# Refining an antibody against a bacterial globin

The target is a bacterial-like globin family protein from Methyloversatilis, and the binder is an antibody Fv, with a heavy chain (HC) and a light chain (LC).

Target sequence: MTSGATRPPSMFQQIGGEAPLRRLVNAFYDIVETHPDGAPVHALHQHGFGVAHLREAQFEFLCGFLGGPRYYAERMGHANLRQMHAHVAISQEEIVSWLRCMVHAIEATDIPMDVAPKLMQHLTRAAEALKNRP

Starting antibody: VH: QVQLVESGGGVVQPGRSLRLSCAASGFLFGWRDMHWVRQTTGKGLEWVAIITSDGSNKYYADSVKGRLTISRDNSKNTLYLQMNSLRVEDTALYYCARAVLYGYPGSNALNIWGQGTMVTVSS VL: DIQMTQSPSTLSASVGDRVTITCRASQSISSYLAWYQQKPGKAPNLLIYKASTLQSGVPSRFSGSGSGTEFTLTISSLQPDDFATYYCQQYNSGFTFGQGTRVEIK

Predicted complex (target, then binder):
């Protein structure tokens, strides 16, 4: 059967798979640490989460979230984003900071611009789902 | 390659209308506040209007309120300026410009500019 | 409206000179000030925003300082590429440009 020939590609496939996504995640965290828009997210990272651990975890999660390999769920036994962030205060300020850093990262890497708006829609839904403070 | 390209300028009589367009490419257009700025030899640079990234808020210079309307179509990466009831003093080179992604909406410097489109209003 | 006044209007300088341009606001604009460079036939280019933050790709010989009502753009060692007109702009309340400062070769 040729079922895969008529299916629309996943967001993961549309951005080019693991290598572009890893470049995006690395650019994102570099921007979080250095760009003024990243200050709220950077402050969360400095409260004991470690930047290197966050890069790999974010990459693994986003692979599965965008329709690729489910590395995070396989390693952790689940991918419950709200549960993983229950100890961290996440307000609109942190959500906006995170999304703005992703805009910078997408524009600084090789994500195709005809795909980038859809990618931002997916990322916005994920980020807004993590909000746990007004 | 980040680019803004204006079009739609021309020579018109007072009281007539023009519609300017600005085609954007190479960046996430729907995440940037956008402006129109005009320039003359006599008055230099003069801000005209701003529209927020999602189109929800629009603000105008007093000199153009009620006559000029800014709009955007994020699905087409295009900014517009509808210019009605044009006056001789509206004669200028019109630039579209992109705000930096920093701070709060409506209060940003302009980090990308187009080449401008010339509007001449004369009898 | 907040008026922005630049001084001087025209400045003659040689390559290697330290150049200082000032911009004064009619009321406090906090640090919401930008500097632009414009060459003939070209659009303005952003040099500095938030009074002192250098835009990406702008040479480090450019610097900005000030807050409130008085602001300064400094070019530490003028290069041939720096002969241009410079504009300040406030974006604290509305958007207002200064009248420009033309830097020309001595």
């Amino acid at each position: 059967m040729t079922s895969g020939a008529t299916r629309p590609p996943s967001m993961f496939q549309q951005i080019g798979g693991e290598a572009p996504l890893r470049r995006l995640v690395n650019a994102f965290y570099d921007i979080v640490e250095t760009h003024p828009d990243g200050a709220p997210v950077h402050a969360l990272h400095q409260h004991g989460f470690g930047v290197a651990h966050l890069r790999e975890a974010q990459f693994e999660f986003l692979c599965g979230f965008l329709g690729g390999p489910r590395y995070y769920a396989e390693r952790m036994g689940h991918a419950n984003l709200r549960q993983m962030h229950a100890h961290v205060a996440i307000s609109q300020e942190e959500i906006v900071s995170w999304l703005r850093c992703m805009v910078h990262a997408i524009e600084a890497t090789d994500i195709p611009m005809d795909v980038a708006p859809k990618l931002m829609q997916h990322l916005t839904r994920a980020a807004e789902a993590l909000k746990n403070r007004p | 390659q980040v680019q803004l390209v204006e079009s739609g300028g021309g020579v018109v009589q007072p009281g007539r209308s023009l519609r300017l367009s600005c085609a954007a490419s190479g960046f996430l257009f729907g995440w940037r506040d956008m402006h129109w700025v005009r320039q003359t030899t006599g008055k230099g640079l003069e801000w005209v209007a701003i529209i927020t990234s999602d189109g929800s808020n629009k603000y105008y210079a007093d000199s153009v309120k009620g006559r000029l309307t800014i709009s955007r179509d994020n699905s087409k990466n295009t900014l517009y300026l509808q210019m009605n009831s044009l006056r001789v003093e509206d004669t200028a080179l019109y630039y579209c410009a992109r705000a930096v992604l920093y701070g709060y909406p409506g209060s940003n410097a302009l980090n990308i500019w187009g080449q401008g489109t010339m509007v001449t209003v004369s009898s | 409206d907040i008026q922005m006044t630049q001084s001087p209007s025209t400045l003659s300088a040689s390559v290697g000179d330290r150049v200082t341009i000032t911009c004064r606001a009619s009321q406090s604009i906090s640090s919401y000030l930008a500097w632009y460079q414009q060459k003939p036939g070209k659009a303005p280019n952003l040099l500095i925003y938030k009074a002192s933050t250098l835009q990406s790709g702008v040479p480090s010989r450019f610097s900005g300082s000030g807050s409130g009502t008085e602001f300064t753009l400094t070019i530490s060692s003028l290069q041939p590429d720096d002969f241009a007109t410079y504009y300040c702009q406030q974006y604290n309340s509305g958007f207002t440009f200064g009248q420009g400062t033309r830097v020309e070769i001595k």

The site is a largely helical surface. Numbering runs sequentially along each chain rather than following an antibody scheme, and antibody residues carry an HC or LC label. In CDR-H1, HC L28 and HC W31 cover a hydrophobic patch around target V103 and M120, while HC R32 pairs with target E107. In CDR-H3, HC L101, HC Y102 and HC G103 reach target P36, R100, V103 and H104.

Every structure and binding effect described here comes from computation, not experiment. Each mutant is built on and compared with the reference, the best design so far.

## 1. HC L28→I

With HC L28→I, much of the predicted affinity is lost. The leucine nestles among target V103, I106, A116, P117 and M120, and makes a backbone hydrogen bond to target E107. The mutant cannot be placed reliably on the target. Isoleucine is equally hydrophobic but branches closer to the backbone, so this patch probably selects for shape too.

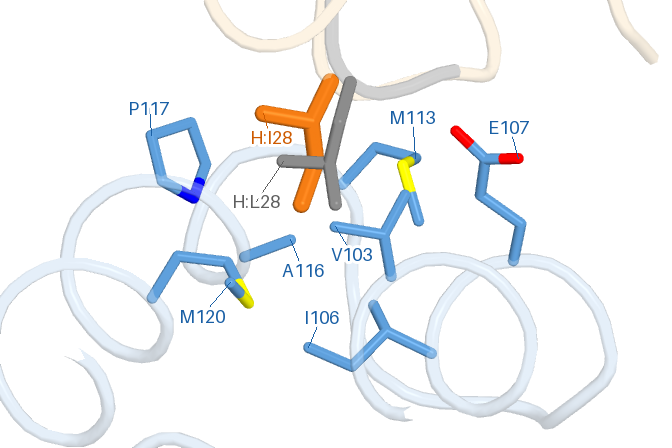
HC L28→I, overlaid on the reference pose near target V103, I106 and M120, with the old side chain gray, the new one orange and target residues blue. Here and below, any dashes link polar atoms that lie close in one sampled model; a bond that most other predictions lack is treated as absent in the text.

## 2. HC R32→G

HC R32→G is predicted to hurt binding severely. The arginine forms a salt bridge with target E107, and the glycine mutant has no dependable binding pose. Losing the charge pair is the likeliest cause, although glycine may also loosen CDR-H1.

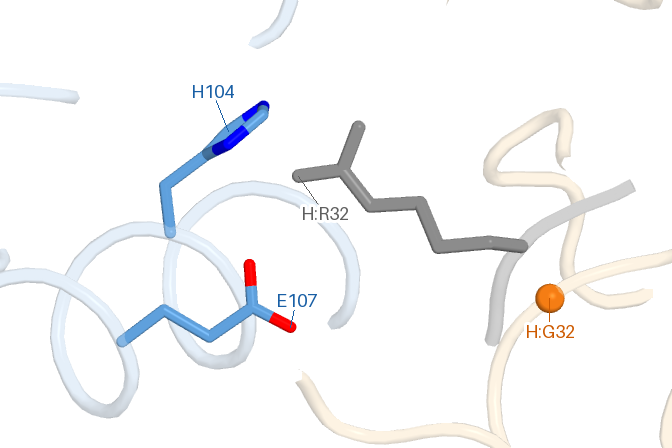
HC R32→G beside target H104 and E107.

## 3. HC G26→W

Between HC G26→W and the reference, the predicted advantage goes to the reference. Glycine only grazes target M113, and the much larger tryptophan does no more. These contacts do not explain the loss; perhaps the loop needs a backbone geometry that glycine adopts more easily.

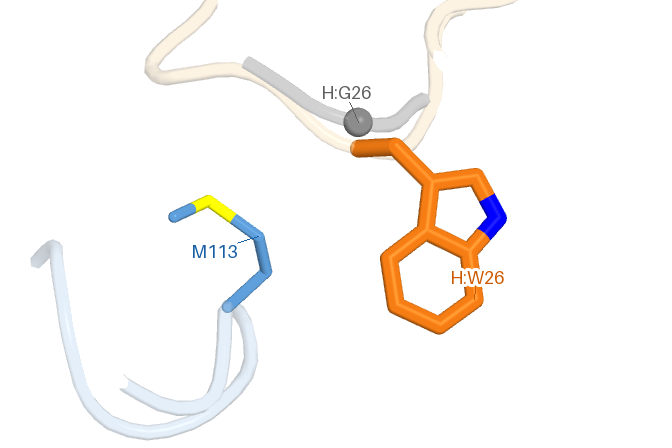
HC G26→W near target M113.

## 4. HC G103→Y

The HC G103→Y mutant shows reduced binding in the model. Glycine offers just a backbone hydrogen bond to target R100. Tyrosine keeps it, rests against target D37, and adds a backbone hydrogen bond to D37 and a hydrogen bond to target E93. Neighboring HC Y102 also gains a backbone bond to target R100.

The added contacts cannot account for the decline. One possibility is that the new polar interactions fail to repay the cost of shedding water.

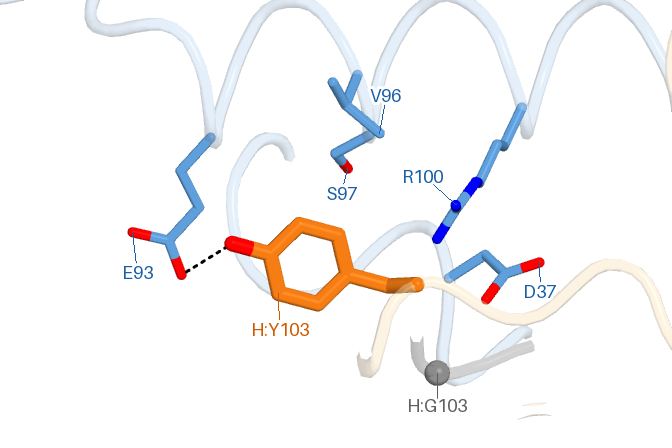
HC G103→Y among target D37, E93 and R100.

## 5. HC Y104→P

Set against the reference, HC Y104→P is expected to bind more tightly. The tyrosine only brushes target R100, and proline makes no lasting contact, so the benefit appears indirect. Proline restricts the backbone and may hold CDR-H3 in a suitable shape. This mutant becomes the reference.

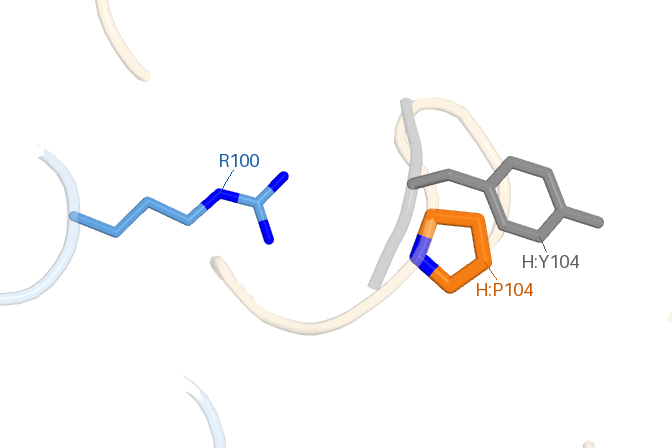
HC Y104→P near target R100.

## 6. HC G30→N and LC T53→N

With HC G30→N and LC T53→N together, predicted affinity is essentially neither gained nor lost. Neither the CDR-H1 position nor the CDR-L2 position engages the target steadily, before or after. The asparagines seem to be tolerated as a pair, and neither is carried forward.

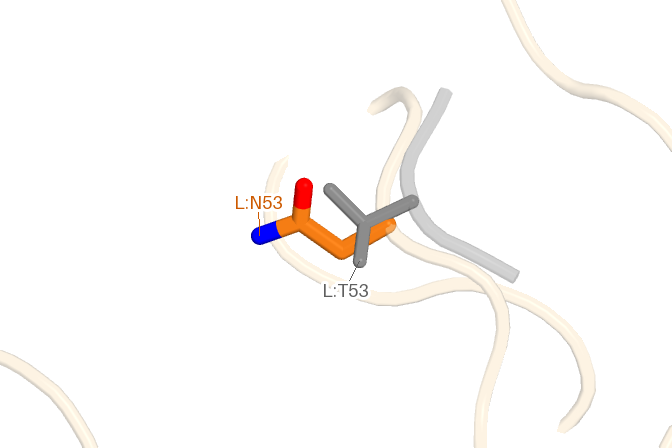
LC T53→N, with no target residue close enough to be drawn.

## 7. HC L28→D

HC L28→D hurts computed binding badly. Leucine's fit against target V103, I106, A116, P117 and M120 gives way to an uncertain pose. Aspartate would bring a negative charge onto a hydrophobic surface, close to the acidic target E107. Together with the isoleucine result, this suggests that the position needs both leucine's nonpolar character and its shape.

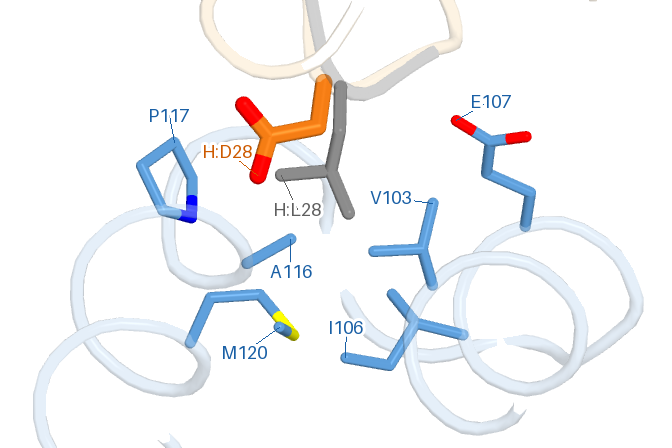
HC L28→D, overlaid on the reference pose near target V103, I106, E107 and M120.

## 8. HC G103→W and HC L110→A

Comparing HC G103→W plus HC L110→A with the reference, the predicted advantage goes to the mutant. Where glycine had only its backbone bond to target R100, tryptophan spreads across target P36, D37, P40, E93, V96, S97 and R100, with a backbone hydrogen bond to D37. HC Y102 now leans on target H35 and forms a backbone bond to target R100. HC position 110 has no persistent target contact as leucine or alanine.

The broad indole ring plausibly covers this surface better than tyrosine does in mutant 4. However, neither replacement is tested alone, and the alanine could help by reshaping the loop. Both enter the reference.

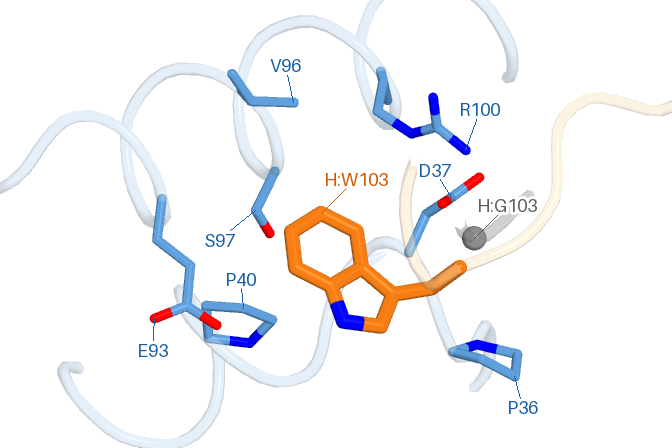
HC G103→W among target P36, D37, P40, E93, V96, S97 and R100.

## 9. HC Y102→D

The HC Y102→D mutant shows sharply reduced predicted binding. Tyrosine lies against target H35 and P36, with its backbone bonded to target R100. With aspartate, the model finds no trustworthy arrangement of the complex. The ring is gone, and the new negative charge may be repelled by nearby target D37.

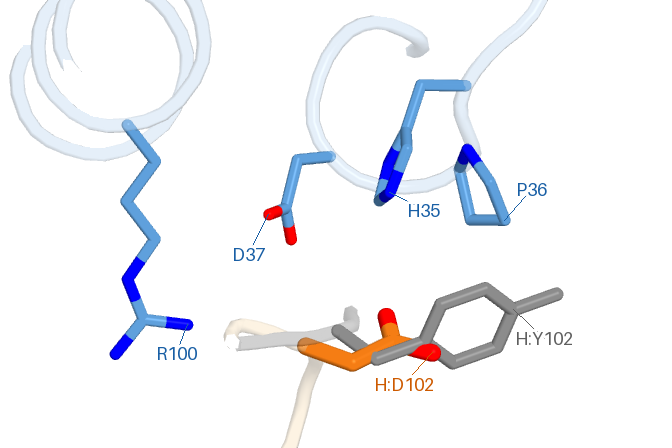
HC Y102→D near target H35, P36, D37 and R100.

## 10. HC F27→P

HC F27→P is expected to bind far more weakly than the reference. Phenylalanine makes only glancing contact with target E107 and M113, yet the mutant has no reliable pose. The cause is probably structural: removing the ring and constraining the backbone could distort CDR-H1 right beside HC L28.

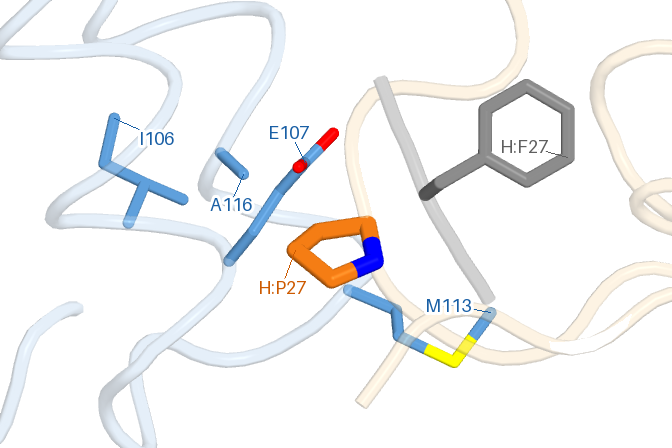
HC F27→P near target E107 and M113.

## 11. HC L101→I

As a result of HC L101→I, predicted affinity falls steeply. In the reference, leucine sits against target R100, V103 and H104, with a backbone hydrogen bond to H104. Isoleucine merely skims target D37 and R100. The disturbance spreads: HC Y102 loses its packing against target H35, and HC W103 its packing against target P36 and D37. This leucine seems to seat the whole loop, which a side chain branched nearer the backbone fails to do.

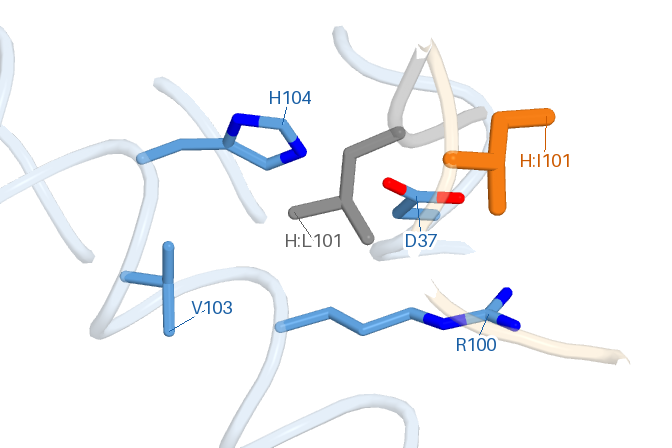
HC L101→I near target D37, R100, V103 and H104.

## 12. HC G26→I and HC W103→I

Together, HC G26→I and HC W103→I are predicted to hurt binding greatly. The glycine hardly meets target M113, whereas the tryptophan spans the surface from target P36 to R100. The mutant's placement is uncertain. Isoleucine probably cannot cover the same area as an indole, but mutant 3 shows that HC position 26 is sensitive too, so either replacement could contribute.

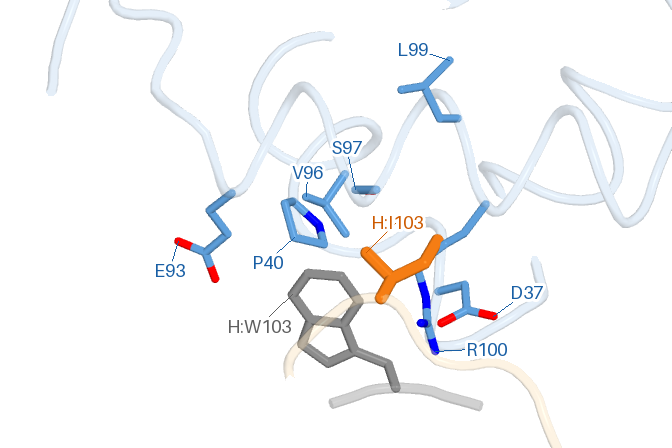
HC W103→I, overlaid on the reference pose near target D37, P40, V96 and R100.

## 13. HC Y102→N

HC Y102→N and the reference roughly tie in predicted binding. Asparagine gives up the contact with target H35 but keeps the packing on target P36 and the backbone bond to target R100. The aromatic ring therefore looks dispensable. Since asparagine resembles aspartate in size but is neutral, charge becomes the likelier explanation for mutant 9. The reference retains tyrosine.

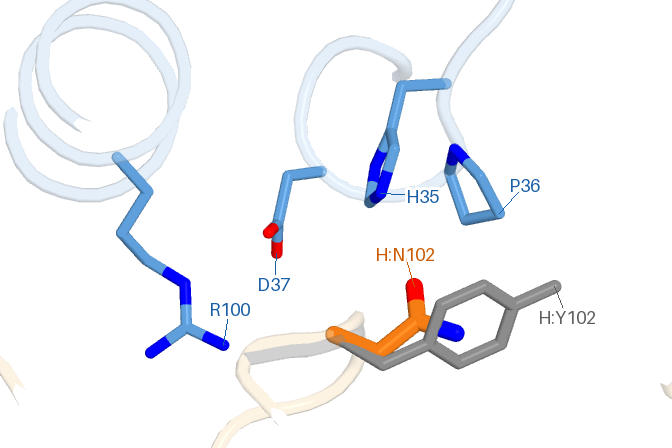
HC Y102→N near target H35, P36, D37 and R100.

## 14. HC T52→R

The HC T52→R mutant shows improved binding in the model and becomes the reference. Neither threonine nor arginine at this CDR-H2 position holds a contact with the target, so contacts leave the gain unexplained. Longer-range attraction to acidic target residues or support for neighboring loops is conceivable.

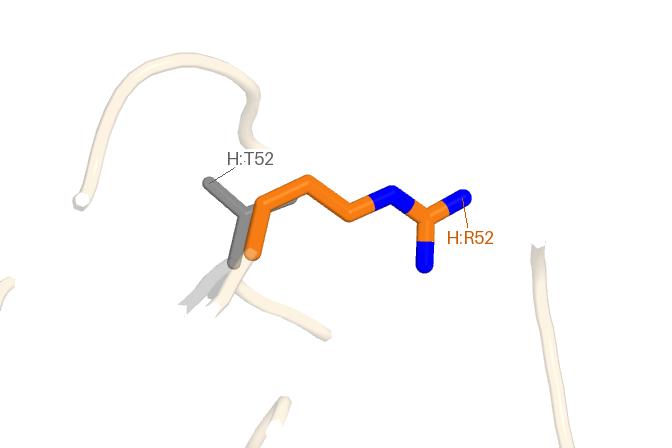
HC T52→R, with no target residue close enough to be drawn.

## The resulting antibody

The best design carries HC T52→R, HC G103→W, HC Y104→P and HC L110→A, with the LC unchanged. It is predicted to bind far better than the starting antibody, and its interface is modelled with confidence.

Final sequence: VH: QVQLVESGGGVVQPGRSLRLSCAASGFLFGWRDMHWVRQTTGKGLEWVAIIRSDGSNKYYADSVKGRLTISRDNSKNTLYLQMNSLRVEDTALYYCARAVLYWPPGSNAANIWGQGTMVTVSS VL: DIQMTQSPSTLSASVGDRVTITCRASQSISSYLAWYQQKPGKAPNLLIYKASTLQSGVPSRFSGSGSGTEFTLTISSLQPDDFATYYCQQYNSGFTFGQGTRVEIK

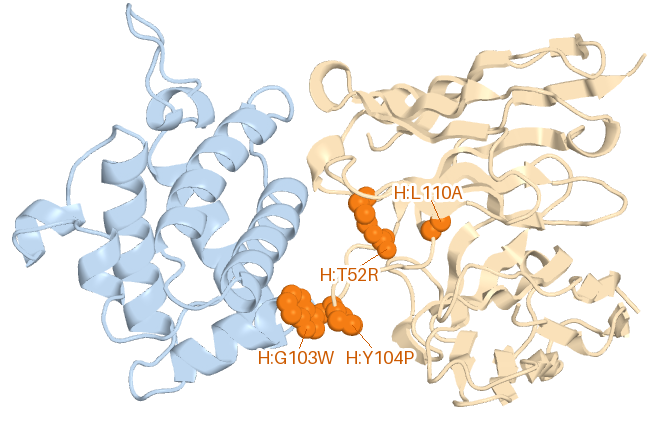
The final complex, with the target pale blue, the antibody pale orange and the changed side chains as orange spheres.

## What this target wants

In CDR-H1, the predictions favor leucine at HC 28 on the hydrophobic patch around target V103, I106 and M120, and arginine at HC 32 opposite target E107. HC W31 adds packing on target L99, V103 and M120, though it is never varied.

In CDR-H3, they favor leucine at HC 101, a neutral tyrosine or asparagine at HC 102 against target P36, and a broad tryptophan at HC 103, accepted alongside alanine at HC 110. Proline at HC 104 and arginine at HC 52 appear to help indirectly.

The predictions argue against isoleucine for either key leucine, negative charge at HC 28 or HC 102, loss of the HC R32 salt bridge, and tyrosine at HC 103. They also favor leaving HC G26 and HC F27 alone, however little those residues touch the target.